Student: Which surface of the target does this nanobody cover?

Tutor: It covers a patch made mostly of loops, with part of a helix, on the REDY-like protein HapK from Cellvibrionales. The structures and all effects on binding come from a prediction model, not from experiments.

Student: The target sequence is: MTTIVVLFNLKDGVDQDEYEQWARTVDIPSVRRLNGCGGFDVLRTQGLLNGSPDAPYSYVELIRVNSMDDFMAAVGAPAAQDVAAQFREFADGATFMVTESIE

The starting binder, numbered sequentially rather than by an antibody scheme, is: QVQLVESGGGVVQPGRSLRLSCAASGFKIKGRPSGWYRQAPGKQRELVASISSDGSITNYADSVKGRFTISRDNSKNTMYLQMNSLKPEDTAVYYCATARASNRPDDGNLHWGQGTQVTVSS

Here is the predicted structure of the unmutated complex.
Amino acid sequence: MTTIVVLFNLKDGVDQDEYEQWARTVDIPSVRRLNGCGGFDVLRTQGLLNGSPDAPYSYVELIRVNSMDDFMAAVGAPAAQDVAAQFREFADGATFMVTESIE
Amino acid sequence: QVQLVESGGGVVQPGRSLRLSCAASGFKIKGRPSGWYRQAPGKQRELVASISSDGSITNYADSVKGRFTISRDNSKNTMYLQMNSLKPEDTAVYYCATARASNRPDDGNLHWGQGTQVTVSS
Repeated sequence: MTTIVVLFNLKDGVDQDEYEQWARTVDIPSVRRLNGCGGFDVLRTQGLLNGSPDAPYSYVELIRVNSMDDFMAAVGAPAAQDVAAQFREFADGATFMVTESIE
Repeated sequence: QVQLVESGGGVVQPGRSLRLSCAASGFKIKGRPSGWYRQAPGKQRELVASISSDGSITNYADSVKGRFTISRDNSKNTMYLQMNSLKPEDTAVYYCATARASNRPDDGNLHWGQGTQVTVSS
């Protein structure tokens, strides 16, 4: 199973409440509707498991992908590209990693 | 400009209480994992108390558990450390820290305050 893991922080000056409201109402619904998408979660970091606040990323996205070909085709559409452009206005240099389950 | 400013430190007798404040400016402290650290002379800086991004989880060093309480007031953009039953071994410079909004590879993951001195002595 393919999962795209996205690690990011917000740009300086971005209102965290504004980003999260946009994520809830625009990003999450939009990505979940994309052909080839099997699920999408946006996660806010609570801290490290040991209790330390010293985590390297404030946000993680998990994109579950049923078909990479279908997904990449779907993200190419103008509406999906508009959402991606909006994300780039919030995020400070997101890292996208394509991962596979170890079974 | 992003800044954390500590206040409330001082010199107190053993057994007394102090309340430290950490006022944030240039960003909202809401939704950020944060903590209080301390550094005694000749020792490494240590995490004393932490609070999760939504405030639901708090953690404390064993040496202060039951005596110290971390809290946050998002409406005042301020984090607090209530220190009760102070002991001479609590003497240190106390720093507040909160997770950074943006990537700063050379500066680490936390914004830091400049510190406030707490001295517990008879």

In the binder's CDR3 loop, Asn103 hydrogen-bonds to target Asn9 and Asp92. What does Asn103→Ile do?

Tutor: It scores below the starting design, our baseline. The model cannot place this mutant with confidence, so I can only suggest that a branched hydrocarbon suits this polar spot poorly.

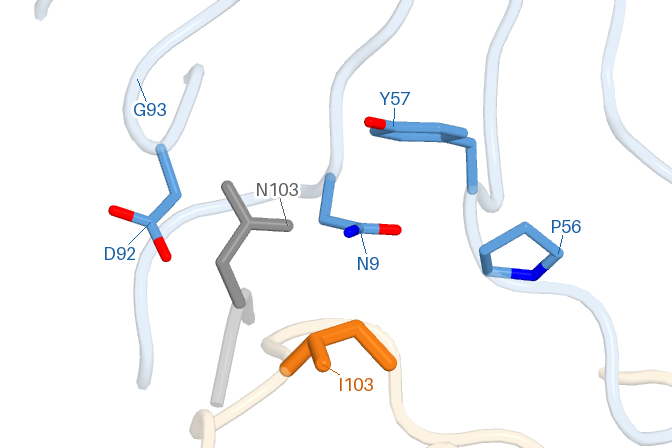
Asn103→Ile near target Asn9 and Asp92, with the old side chain gray, the new one orange and target residues blue. Throughout, dashed lines are the polar contacts of just the one model drawn; the text counts only contacts that most of the models share.

Student: Binder Ala99, also in CDR3, just grazes target Pro53. What about Ala99→Trp?

Tutor: It is far less likely to bind, by the model. No reliable bound arrangement emerges; perhaps the broad, rigid ring cannot fit against the target's loop.

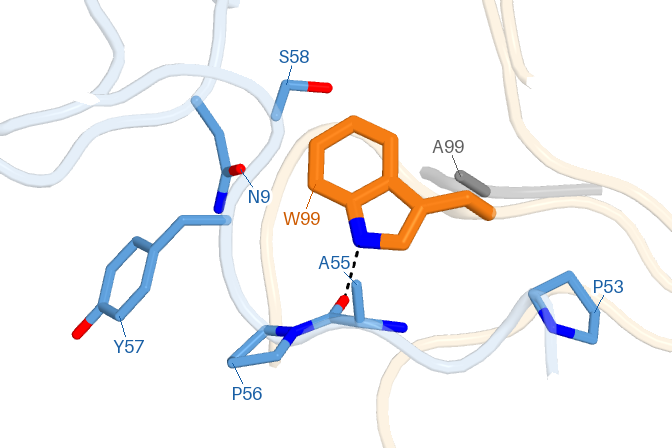
Ala99→Trp beside target Pro53, Ala55 and Pro56.

Student: In CDR2, binder Ser53 hydrogen-bonds to target Gln46 and the backbone of Thr45. How does Ser53→Gln fare?

Tutor: The calculation disfavors it. Its placement is uncertain, but glutamine may be too long for serine's close-range bonds.

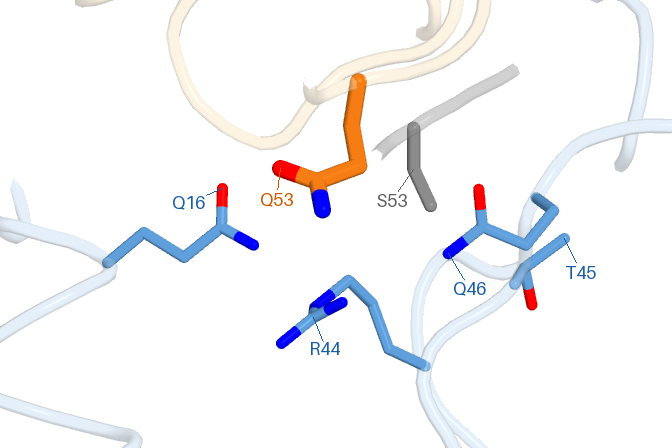
Ser53→Gln with target Thr45 and Gln46.

Student: Binder Gly31, in CDR1, bonds through its backbone to target Gln16. And Gly31→Leu?

Tutor: That mutant is predicted to bind more tightly and becomes the baseline. Leucine keeps the bond and rests against target Gln16 and Arg44, while binder Arg32 gains a hydrogen bond to that glutamine. The added side chain probably covers surface that glycine leaves bare.

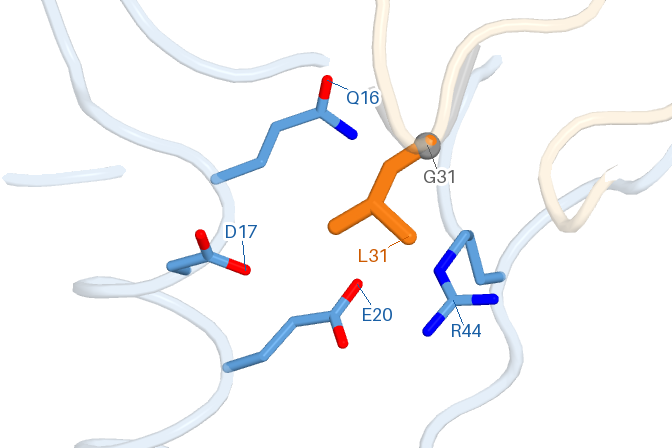
Gly31→Leu near target Gln16 and Arg44.

Student: Given that bond from binder Arg32 to target Gln16, what happens with Arg32→Tyr?

Tutor: It scores below the baseline. Tyrosine lies against the glutamine without bonding. Binder Arg100 also loses a backbone bond to target Ser58, and binder Arg104 a salt bridge to target Asp12. Ring packing seems a poor exchange for these polar links.

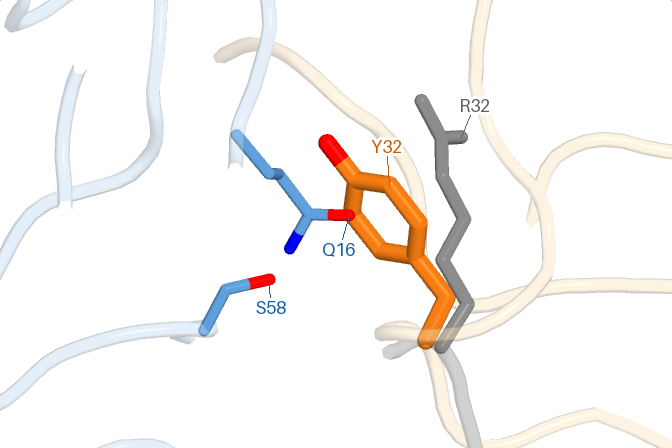
Arg32→Tyr with target Gln16 and Ser58.

Student: Binder Lys30 forms a salt bridge with target Asp17, and binder Ala99 still grazes target Pro53. What of Lys30→Arg + Ala99→Arg?

Tutor: The calculation favors the pair, and both join the baseline. Binder Arg30 keeps the bridge, while Arg99 hydrogen-bonds to target Asn9, Ser58 and the backbones of Ala55 and Pro56. Unlike tryptophan, arginine is flexible and rich in hydrogen-bond donors, which may suit that site. Some contacts elsewhere disappear, however, and neither substitution can take sole credit.

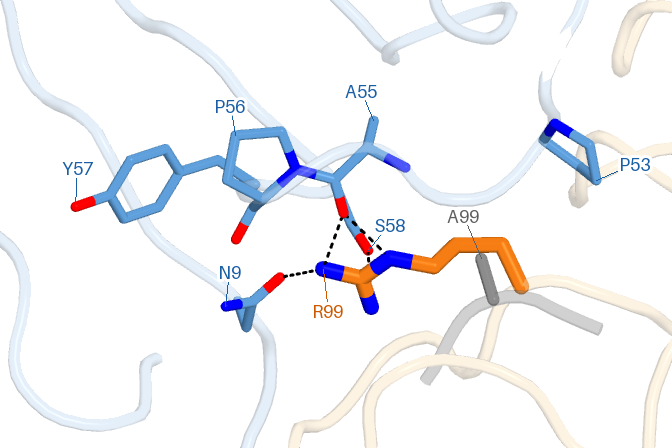
Ala99→Arg among target Asn9, Ala55, Pro56 and Ser58.

Student: Binder Asn103 now simply rests against target Asn9. What does Asn103→Gly give?

Tutor: It scores about level, so the baseline stays. Glycine hardly reaches target Asn9 or Asp92, suggesting that asparagine adds little here and that isoleucine's problem lies in what it introduces.

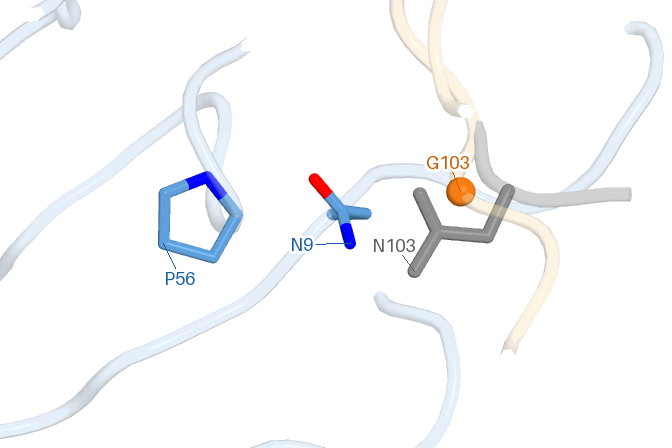
Asn103→Gly near target Asn9 and Pro56.

Student: Binder Ser56 brushes target Gln46, and binder Leu110, in CDR3, lies against target Pro53 and Asp54. How about Ser56→Glu + Leu110→His?

Tutor: Predicted binding is much weaker. Glutamate finds no lasting partner, and histidine retains only target Asp54. Binder Tyr37 also loses target Pro53, and binder Asn109 loses its hydrogen bonds to that loop. Uncovering the proline is a plausible cost, though the substitutions' effects cannot be separated.

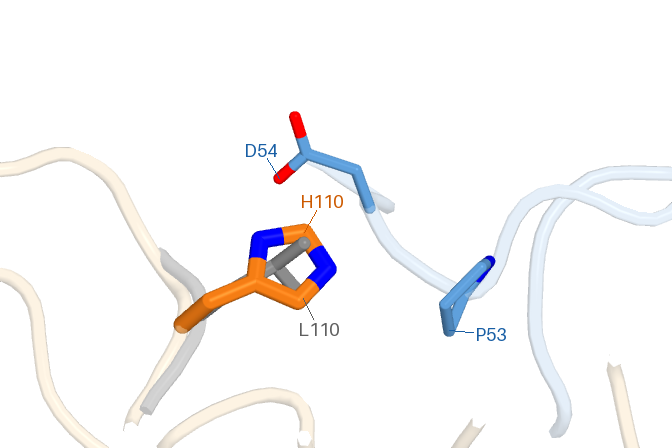
Leu110→His beside target Pro53 and Asp54.

Student: Binder Leu31 touches target Gln16 and bonds to it through the backbone. What about Leu31→His?

Tutor: This mutant is less likely to bind, by the model. Histidine touches and hydrogen-bonds to target Arg44 instead, while CDR2 loses bonds to target Gln46. Holding the target's Gln16 with a nonpolar side chain may matter more than the new bond.

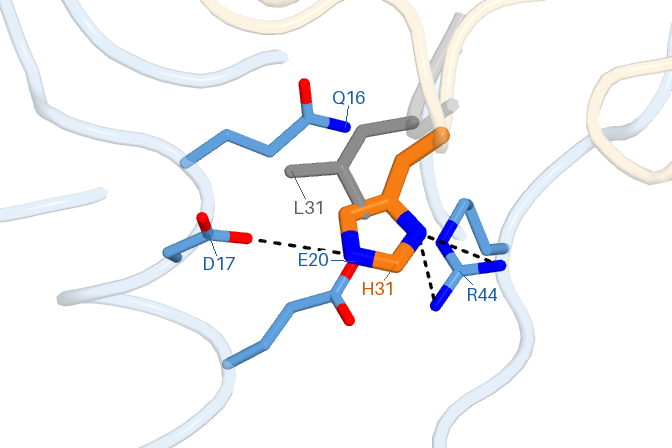
Leu31→His with target Gln16 and Arg44.

Student: Binder Ser53 bonds to target Gln46 through both side chain and backbone. How does Ser53→Arg compare?

Tutor: It scores below the baseline. The arginine sits against target Arg44, bringing positive charges together, and the bonds to Gln46 vanish. Repulsion may contribute, but neutral glutamine is also disfavored, so length is the likelier shared problem.

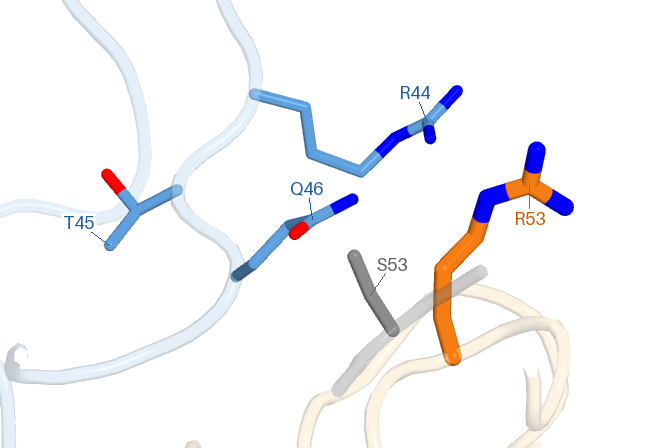
Ser53→Arg near target Arg44, Thr45 and Gln46.

Student: In CDR3, binder Ala101 touches target Leu10 and Gln16, and its backbone bonds to target Leu10 and Ser58. What does Ala101→Val do?

Tutor: It is more likely to bind, by the model, and becomes the baseline. Valine keeps the contacts with target Leu10 and Gln16, although the binder's bonds to Ser58 go. Binder Lys28 regains a salt bridge to target Asp15, and binder Ser53 bonds to the target backbone at Thr45 and Gln46. A little more hydrocarbon may seat the whole binder more snugly.

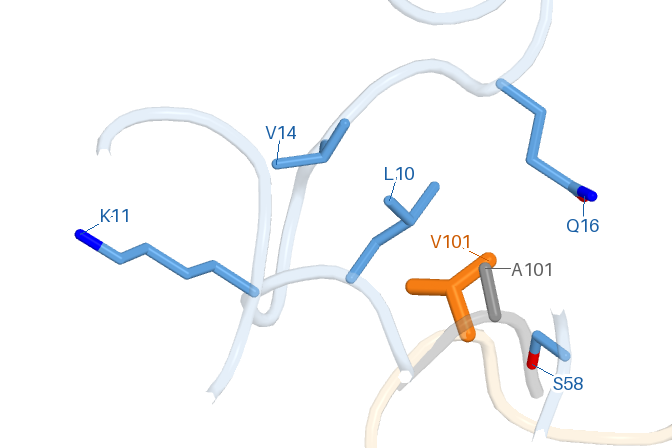
Ala101→Val among target Leu10, Val14 and Gln16.

Student: Binder Arg30 pairs with target Asp17. And Arg30→Gln?

Tutor: It is predicted to bind more weakly. Glutamine makes no stable contact, and binder Lys28 loses target Asp15. This acidic patch apparently prefers a positive partner, as lysine and arginine both provide.

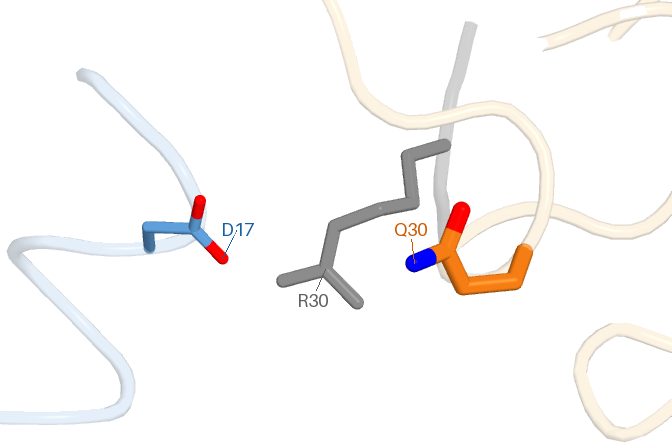
Arg30→Gln with target Asp17.

Student: Binder Ser102 hydrogen-bonds to target Asp12 and pairs backbones with target Leu10. What follows from Ser102→Gly?

Tutor: The calculation is essentially indifferent, and serine stays. Glycine makes only glancing contacts, and binder Arg32 loses its bond to target Gln16. The contacts do not explain why this costs so little.

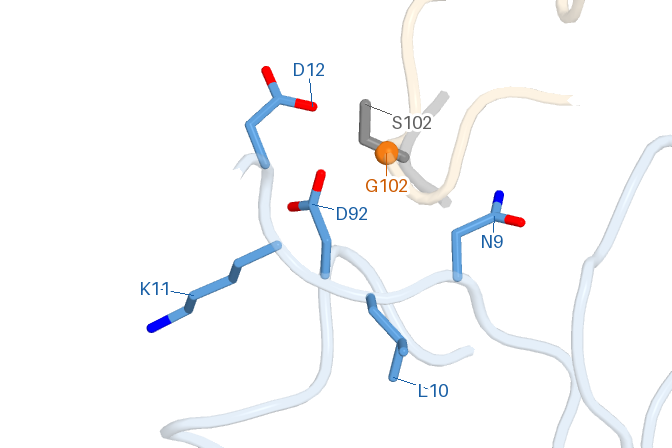
Ser102→Gly beside target Leu10 and Asp12.

Student: Binder Ile57, in CDR2, has no regular partner, while Ser102 holds target Leu10 and Asp12. What about Ile57→Leu + Ser102→Gly?

Tutor: That pair is disfavored by the calculation. Leucine only skims target Leu49, glycine again makes little contact, and binder Ser53 loses bonds to target Thr45 and Gln46. Since the glycine alone is neutral, the leucine or the combination seems responsible, perhaps by shifting CDR2.

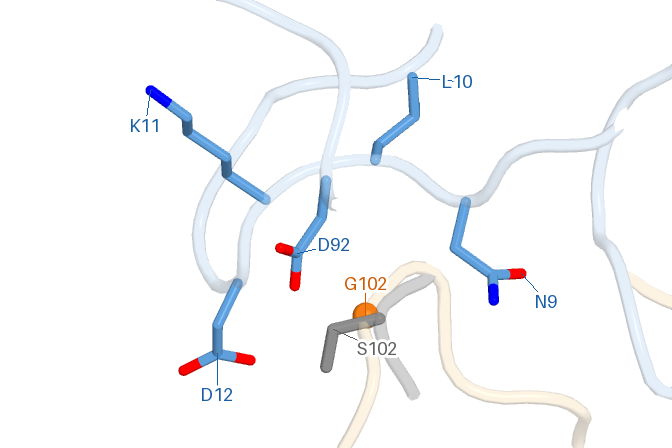
Ser102→Gly in the double mutant, near target Leu10 and Asp12.

Student: In this baseline, binder Asn103 scarcely reaches target Asn9 and Asp92. How does Asn103→Gly fare here?

Tutor: Predicted binding is about unchanged, and the substitution is not kept. Glycine's contacts are similarly faint, and a new bond from binder Ser53 to target Arg44 brings no clear benefit. The asparagine again looks dispensable.

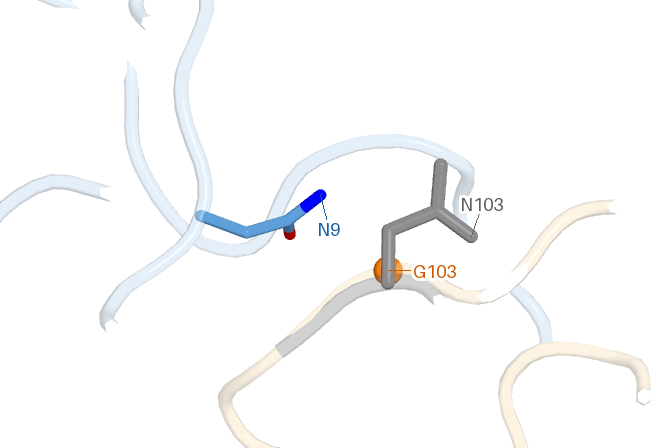
Asn103→Gly with target Asn9.

Student: Binder Gly35, in CDR1, lightly touches target Pro53. What does Gly35→Ile do?

Tutor: It scores far below the baseline. Isoleucine presses against the proline, but binder Lys28, Leu31 and Pro33 lose contact with target Asp15, Arg44 and Gly47, respectively. The bulk probably wedges CDR1 out of position.

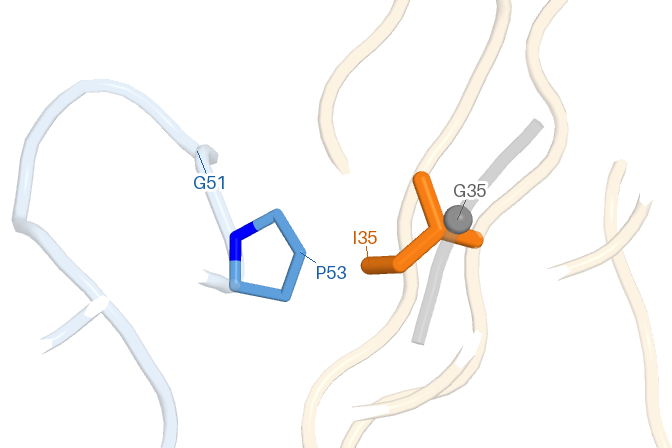
Gly35→Ile near target Gly51 and Pro53.

Student: Which design comes out best overall?

Tutor: The one carrying Lys30→Arg + Gly31→Leu + Ala99→Arg + Ala101→Val. It scores far above the start, with moderate confidence in its predicted interface.

Its sequence is: QVQLVESGGGVVQPGRSLRLSCAASGFKIRLRPSGWYRQAPGKQRELVASISSDGSITNYADSVKGRFTISRDNSKNTMYLQMNSLKPEDTAVYYCATRRVSNRPDDGNLHWGQGTQVTVSS

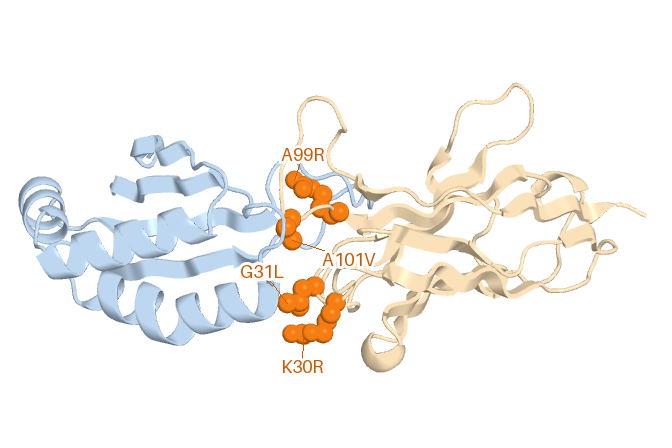
The final complex, with the target pale blue, the binder pale orange and the substituted side chains as orange spheres.

Student: So what does this target want from a binder?

Tutor: The predictions favor positive side chains at binder positions 28 and 30, facing target Asp15 and Asp17, and moderate hydrocarbons, leucine at 31 and valine at 101, around target Gln16. They favor a small serine at binder position 53, bonding to target Thr45 and Gln46. Binder Arg99 supplies hydrogen bonds to the target's loop backbone, though its advantage appears only alongside Arg30. Binder Pro33, Tyr37, Leu47 and Leu110 give target Pro53 a nonpolar cover.

On the binder, glycine is tolerated at 102 or 103 as a single substitution. The predictions argue against bulk at 35, long side chains at 53, losing the charge at 30, isoleucine at 103, and the rings tried at 31, 32 and 99. A new local contact tends to be favored only when the rest of the interface largely stays seated.